The target is an SRPBCC domain-containing protein from Alphaproteobacteria. Its binding site pairs an acidic strand and loop with a small hydrophobic patch, and the binder was a nanobody, numbered here sequentially along its chain. All structures and outcomes below were computed, with no laboratory measurement behind them.

Target sequence: MKDIEISRTLGYPREMVWHALTDSGQLAAWLMPNDFRPEVGHRFTFTTKPAPGFDGIVRCEVLELSPPERLVISWRGGGLDTRVSFDLAETDEGTRLTLRHSGFAGLSNVIPRIALGFGWKDLLWKKLPGHLGAAGQSAPVAN

Starting nanobody: QVQLQESGGGLVQAGGSLRLSCAASGNTSGIKMMGWYRQAPGKEREFVAAINSGGRAFYADSVKGRFTISRDNAKNTVYLQMNSLKPEDTAVYYCASGGQRYWGQGTQVTVSS

This is the structural model for those sequences.
């Protein structure tokens, strides 16, 4: 079964995009409520609405962490036993983010994989850039 | 080829200010985002600030409110105004183009207590 792979350029420095992927409060703002910590081996959850065959809890573990360029997590729930990777490369304009969701297997994963493809596209084209735009304003002068 | 040259580093007491400059020369027509990075002894290089071609600035949390990045596109120069300096700001400061394609040689900033 084909992996989900989505790539786009964001007009923000790589460090800023990295923090949006690795800060629990920021993840909650554009992705889902969670108890993420940026530590290899940390187990955490994302929480969302339940659906038939899915209790609304995505159970995850941080598998790889290479700041500020690579995060890999496991993604288990609703019959899925998959992995998600986020790769960040600096560009002249900002940051290229590549998301890959892999490990879909069997007929039971066909519909969830299609749904996640649309969901990830909405998140990366609308939600994440919207979050970064709100958070990316120049800092006030504190002096 | 693009060449980046930093200047303006030096020794300053805590609470003081410095202004770094980064002048770009060569074939600069492709330069879009420009940034400042720093590396303290025994630490990895870390992001400080960046500015895009339209003048929008971005900052690391550790320098927000104290540092201001700006650019003069006519001079192909980017500036980092550093105020309220702390000993933990001591580092070699590097200018880089977006994508980290081009780097300057670095300028030392030392903040004494």
């Amino acid at each position: 079964m084909k992996d989900i792979e989505i790539s786009r350029t964001l007009g923000y420095p790589r460090e800023m995009v990295w923090h949006a992927l690795t800060d629990s409060g920021q993840l909650a703002a554009w992705l889902m409520p969670n108890d993420f910590r940026p530590e290899v081996g940390h187990r955490f959850t994302f929480t969302t609405k339940p659906a038939p065959g899915f209790d609304g809890i995505v159970r995850c573990e941080v598998l790889e962490l290479s700041p500020p360029e690579r995060l890999v997590i496991s993604w288990r729930g609703g019959g899925l036993d998959t992995r998600v990777s986020f790769d960040l490369a600096e560009t002249d304009e900002g940051t290229r983010l590549t998301l890959r969701h892999s490990g879909f297997a069997g007929l039971s994963n066909v519909i969830p994989r299609i749904a996640l493809g649309f969901g990830w596209k909405d998140l990366l084209w609308k939600k994440l850039p919207g979050h970064l735009g709100a958070a990316g304003q120049s800092a006030p002068v504190a002096n | 080829q693009v060449q980046l040259q930093e200047s303006g580093g030096g020794l300053v007491q805590a609470g003081g200010s410095l202004r770094l400059s980064c002048a770009a020369s060569g074939n600069t027509s492709g330069i879009k985002m420009m940034g400042w990075y720093r590396q303290a002894p025994g630490k990895e290089r870390e992001f400080v600030a960046a500015i895009n071609s339209g003048g929008r600035a971005f900052y690391a949390d550790s320098v927000k409110g104290r540092f201001t990045i700006s650019r003069d596109n006519a001079k192909n120069t980017v500036y980092l105004q550093m105020n309220s300096l702390k000993p933990e700001d001591t580092a070699v400061y590097y200018c880089a183009s977006g994508g980290q394609r081009y780097w300057g040689q670095g300028t030392q900033v030392t903040v004494s207590s």

In the starting model, binder Met33, Phe47, Ala50 and Phe58 gathered around target Pro13, while CDR1 and CDR3 met the acidic stretch beginning at target Glu90. Each candidate was built on the best design so far, the current lead, and compared with it.

## Candidate 1: K32P and M33Y

With K32P and M33Y in CDR1, predicted binding was much weaker. Binder Lys32 had rested against target Asp92, and Met33 had formed a backbone hydrogen bond with that same residue. The candidate could not be placed reliably. Proline may have distorted the loop, or tyrosine crowded it.

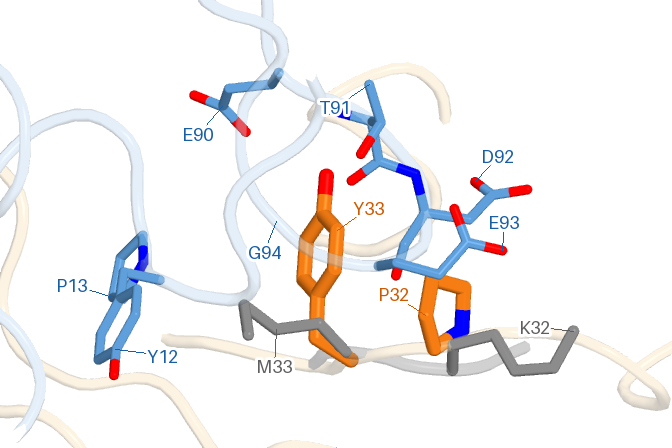
K32P and M33Y overlaid on the earlier pose near target Pro13 and Asp92, with old side chains gray, new ones orange and target residues blue. Dashes in these pictures mark polar contacts in a single prediction; some don't hold up in repeat predictions, and the text doesn't count them.

## Candidate 2: F58L and Y59R

The CDR2 pair F58L and Y59R was strongly disfavored by the calculation. Binder Phe58 had covered target Tyr12, Pro13 and Met16, whereas its neighbor Tyr59 only grazed the surface. No dependable pose emerged, possibly because leucine covers that patch less well than a ring.

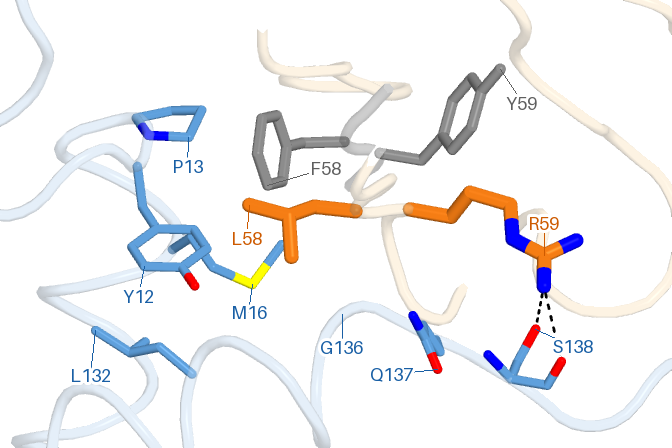
F58L and Y59R near target Tyr12, Pro13, Met16 and Ser138.

## Candidate 3: K32R

Predicted affinity rose with K32R in CDR1, making this the current lead. Arginine kept the contact with target Asp92 and added Glu93. Binder Met33 and Ser53 gained hydrogen bonds to Glu93, suggesting that arginine helped position that carboxylate. The gain came although binder Arg101 lost its salt bridge to Asp92.

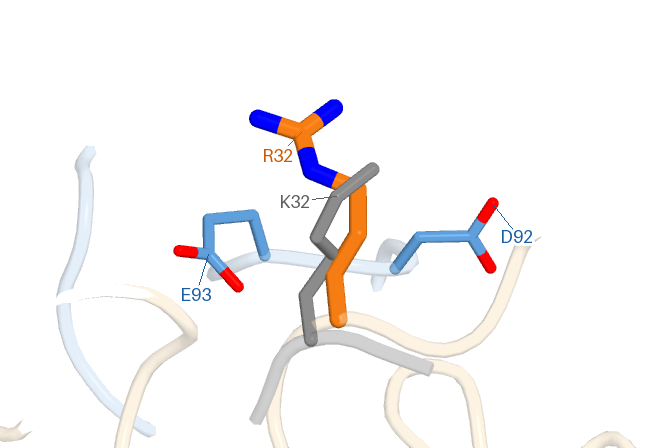
K32R beside target Asp92 and Glu93.

## Candidate 4: N52R and S53N

Together, N52R and S53N in CDR2 badly underperformed in silico. The new arginine hydrogen-bonded to the target backbone at Gly11 and Glu93, but asparagine kept neither of serine's bonds to Glu93. Binder Met33 also lost its backbone bonds to the acidic loop.

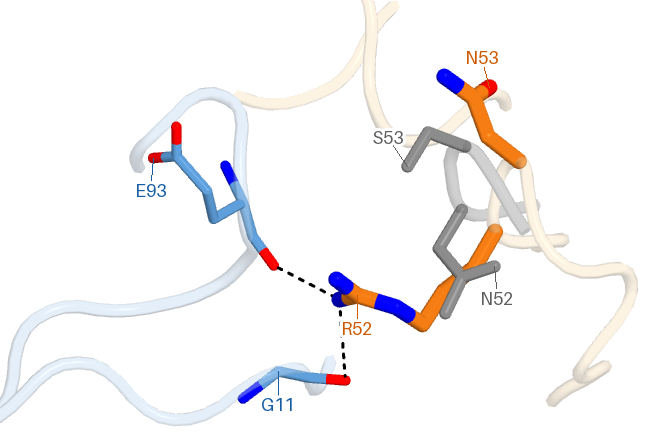
N52R and S53N near target Gly11 and Glu93.

## Candidate 5: G98N

The CDR3 mutation G98N was favored by the calculation and joined K32R in the current lead. Glycine, lacking a side chain, had only brushed target Thr91 and Asp92. Asparagine settled against Asp92, and binder Arg101 regained its salt bridge there.

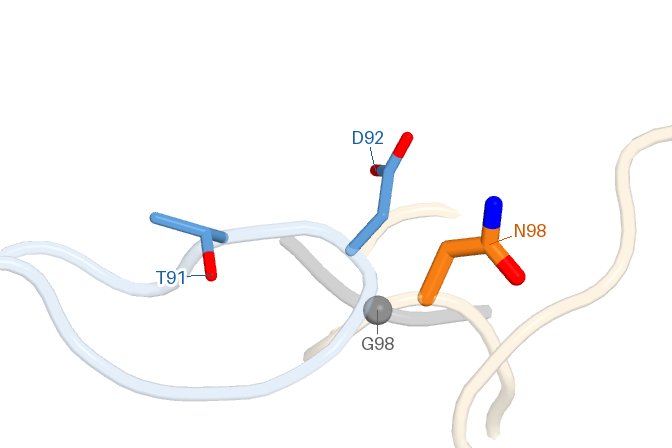
G98N beside target Thr91 and Asp92.

## Candidate 6: S53N and R101G

Predicted affinity fell sharply with S53N in CDR2 and R101G in CDR3. They replaced the serine bonded to target Glu93 and the arginine paired with target Asp92. Without a trustworthy pose, their separate effects stayed unclear.

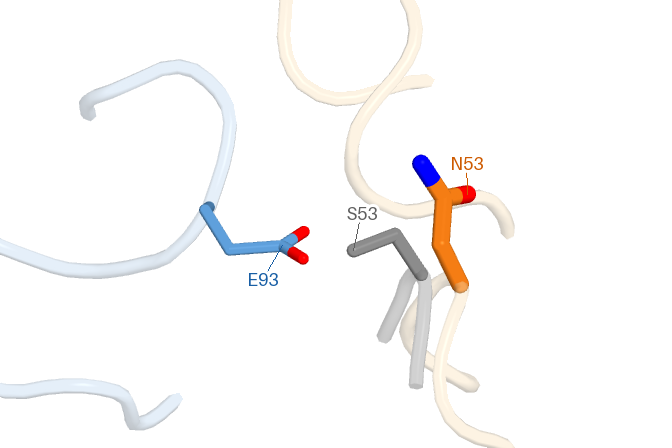
S53N overlaid on the earlier pose beside target Glu93.

## Candidate 7: S53Q and N98R

The candidate carrying S53Q and N98R was predicted to bind far worse. Binder Arg98 still lay against target Asp92, but the nanobody shifted, and its Gln53 and Met33 made no bonds to target Glu93. Glutamine may be too long to stand in for serine.

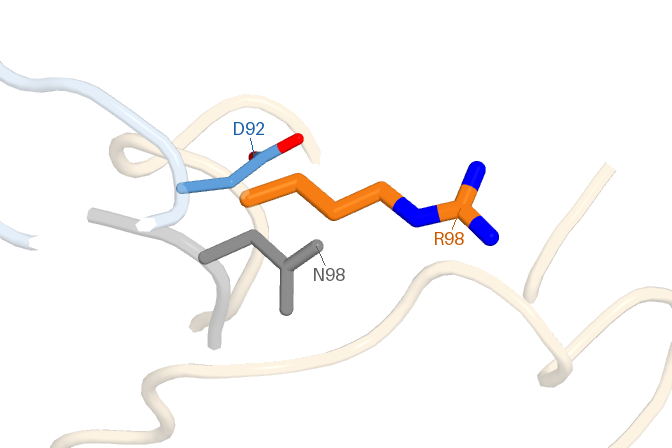
N98R beside target Asp92.

## Candidate 8: M33K and G99R

M33K in CDR1 and G99R in CDR3 made predicted binding much weaker. They formed salt bridges with target Glu90 and Asp92, respectively. However, the pose moved, methionine's contact with target Pro13 vanished, and binder Asn98 and Arg101 let go of Asp92. The new charge pairs apparently could not compensate.

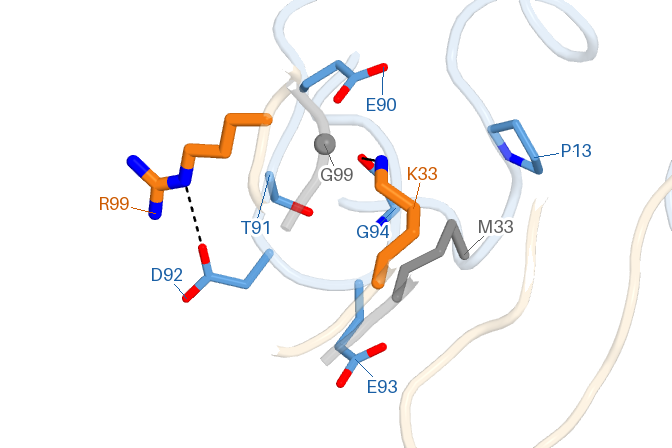
M33K and G99R near target Pro13, Glu90 and Asp92.

## Candidate 9: M33L

On its own, M33L was heavily disfavored by the calculation. Methionine had spanned target Pro13 and Glu93 while its backbone bonded to the acidic loop. Leucine gave no reliable pose, suggesting that this spot needs a slender, flexible shape as well as hydrophobicity.

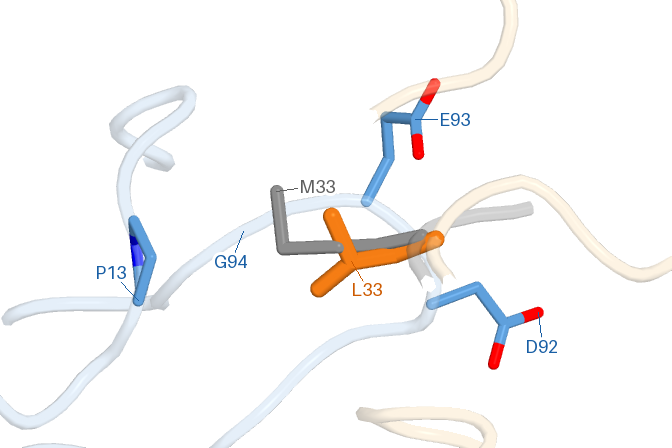
M33L overlaid on the earlier pose near target Pro13, Asp92 and Glu93.

## Candidate 10: A57D

A57D in CDR2 left predicted affinity essentially unchanged and was not kept. Alanine had made no lasting contact, and aspartate merely skimmed target Gly136 and Ser138, as might be expected at the interface's rim.

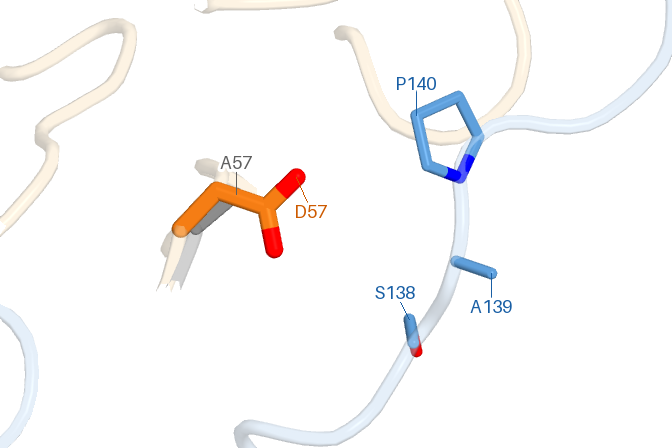
A57D near target Ser138, Ala139 and Pro140.

## Candidate 11: A50Y and R101K

Combining A50Y in CDR2 with R101K in CDR3 cut predicted affinity steeply. Alanine had lightly touched target Pro13, and arginine had paired with target Asp92. No convincing pose was found. Tyrosine may have been too bulky, though neither mutation was tested alone.

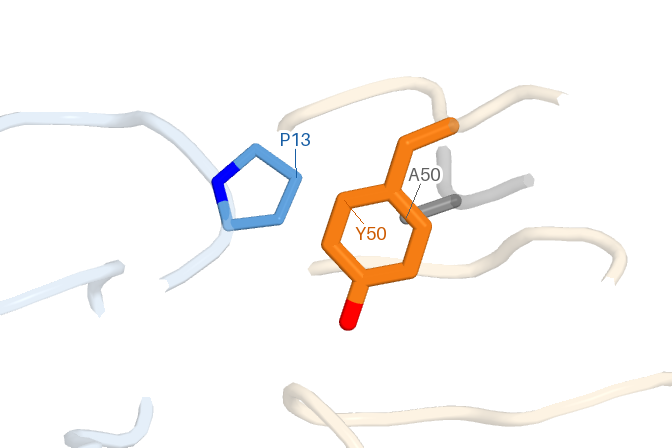
A50Y beside target Pro13.

## Candidate 12: F58L

With F58L alone, the nanobody was predicted to bind much worse. Replacing the ring that lay across target Tyr12, Pro13 and Met16 again left the pose uncertain. This patch seems to need a broad aromatic face, which could also explain candidate 2.

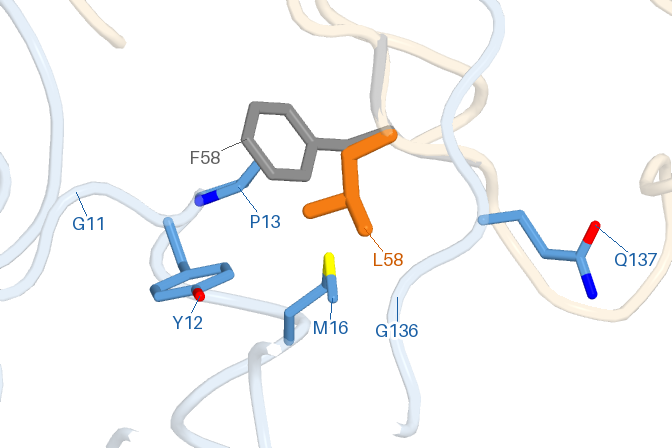
F58L overlaid on the earlier pose near target Tyr12, Pro13 and Met16.

## Candidate 13: N98R

By itself, N98R roughly matched the current lead in silico and was set aside. Arginine traded contact with target Asp92 for salt bridges to target Glu15 and Glu90, while binder Gln100 lost its hold on Glu90. The even result pointed to S53Q as the likelier problem in candidate 7.

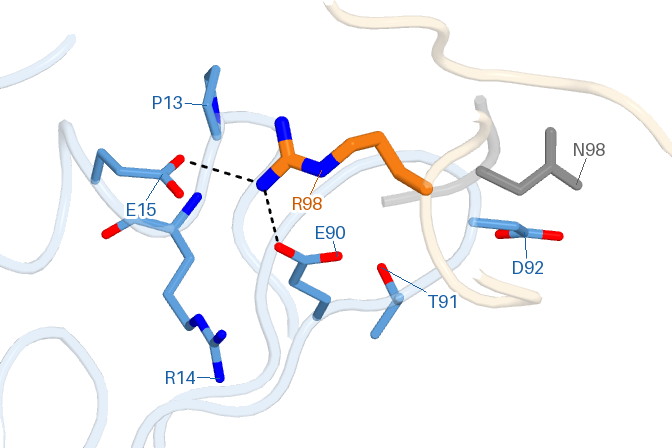
N98R near target Pro13, Glu15, Glu90 and Asp92.

## Candidate 14: Y59F and R101L

Predicted binding was far weaker with Y59F in CDR2 and R101L in CDR3. Neither ring at binder position 59 made steady contact. Leucine could not keep arginine's salt bridge to target Asp92 and, in a shifted pose, met target Gly53, Gly78 and Gly79, perhaps drawing the nanobody out of position.

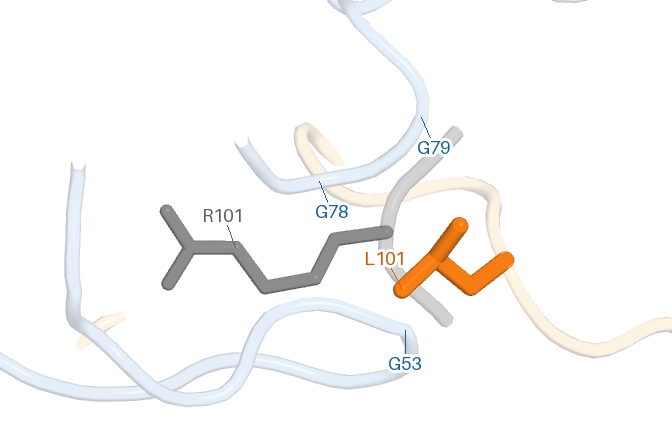
R101L near target Gly53, Gly78 and Gly79, with the earlier binder overlaid on the new pose.

## Candidate 15: R32K and S53K

R32K with S53K underperformed in silico by a wide margin. Binder Lys32 preserved arginine's contacts with target Asp92 and Glu93, but binder Lys53 and Met33 both lost Glu93. That pattern suggested the missing serine mattered more.

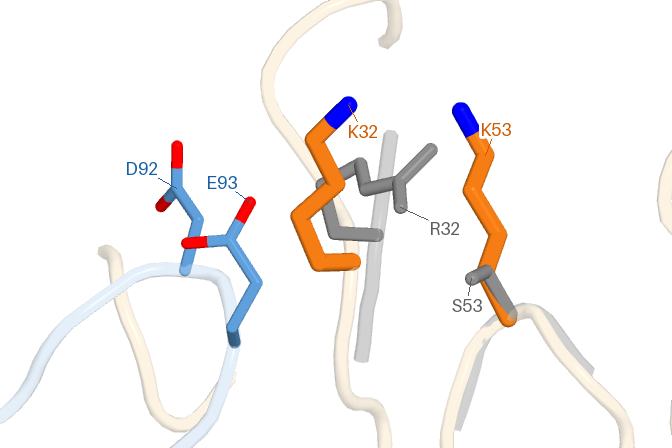
R32K and S53K beside target Asp92 and Glu93.

## Candidate 16: Y59Q and R101N

Predicted binding was stronger with Y59Q and R101N, and both entered the current lead. Glutamine only grazed target Ser138, and asparagine gave up the salt bridge to target Asp92. As the pose shifted, binder Ala50 closed onto target Pro13, and binder Asn98 hydrogen-bonded to the target backbone at Thr91 and Gly94. This reseating may explain the gain, which cannot be assigned to either mutation alone.

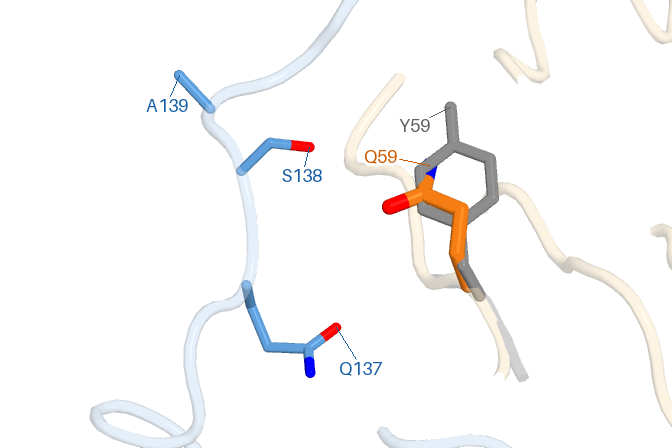
Y59Q near target Gln137, Ser138 and Ala139.

## Candidate 17: S53A

The single CDR2 mutation S53A sharply lowered predicted affinity. Removing just the hydroxyl erased both of serine's hydrogen bonds to target Glu93, along with binder Met33's hold on that residue. The hydroxyl appeared to support a wider network.

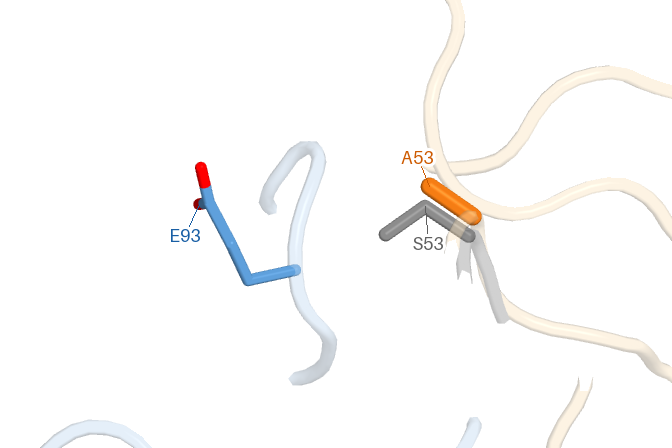
S53A beside target Glu93.

## Candidate 18: S53R and Q59H

S53R and Q59H, both in CDR2, were strongly disfavored by the calculation. Neither new side chain made lasting contact, the pose moved, and binder Met33 again lost target Glu93. Positive charge seemed no substitute for serine's close fit.

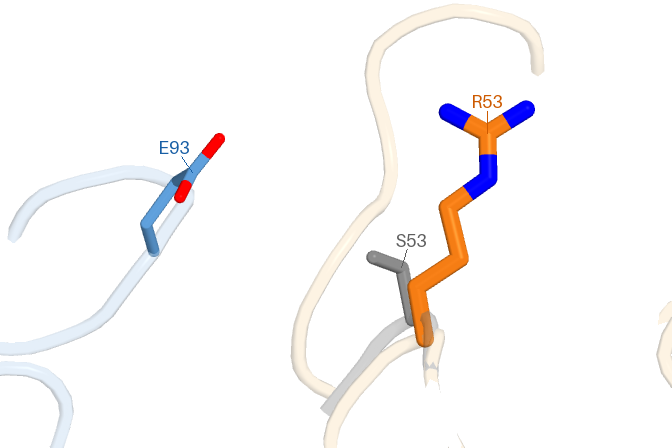
S53R beside target Glu93.

## What the predictions favor

The best design was candidate 16, carrying K32R, Y59Q, G98N and R101N. Its interface was modelled with confidence, and its predicted binding was far stronger than the starting nanobody's.

Final nanobody: QVQLQESGGGLVQAGGSLRLSCAASGNTSGIRMMGWYRQAPGKEREFVAAINSGGRAFQADSVKGRFTISRDNAKNTVYLQMNSLKPEDTAVYYCASNGQNYWGQGTQVTVSS

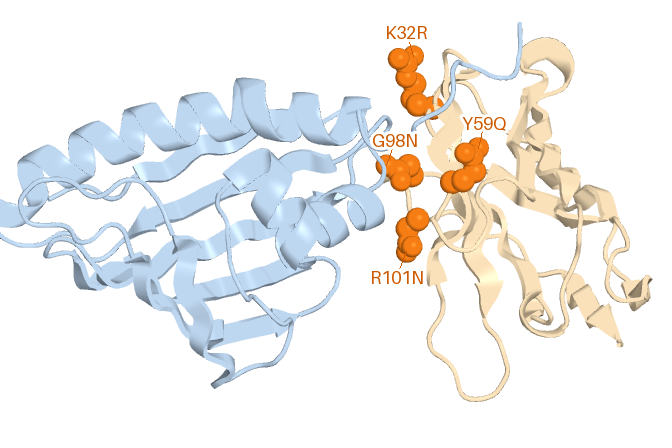
The final complex, with the target pale blue, the binder pale orange and the side chains from K32R, Y59Q, G98N and R101N as orange spheres.

At the target's hydrophobic patch around Pro13, the predictions favor an aromatic binder Phe58 and a flexible Met33, flanked by Phe47 and a small Ala50. Leucine is a poor replacement at either 33 or 58.

At the acidic loop, they favor precise hydrogen bonding. Binder Arg32, the Met33 backbone and the small hydroxyl of Ser53 converge on target Glu93, while the amide of binder Asn98 reaches the target backbone. Binder Gln59 and Asn101 are favored as a pair, so a salt bridge from position 101 appears dispensable.

Above all, the predictions argue against replacing binder Ser53, and against adding positive charge simply because the site is acidic. Mutated side chains that formed new salt bridges while existing contacts fell away brought no predicted gain.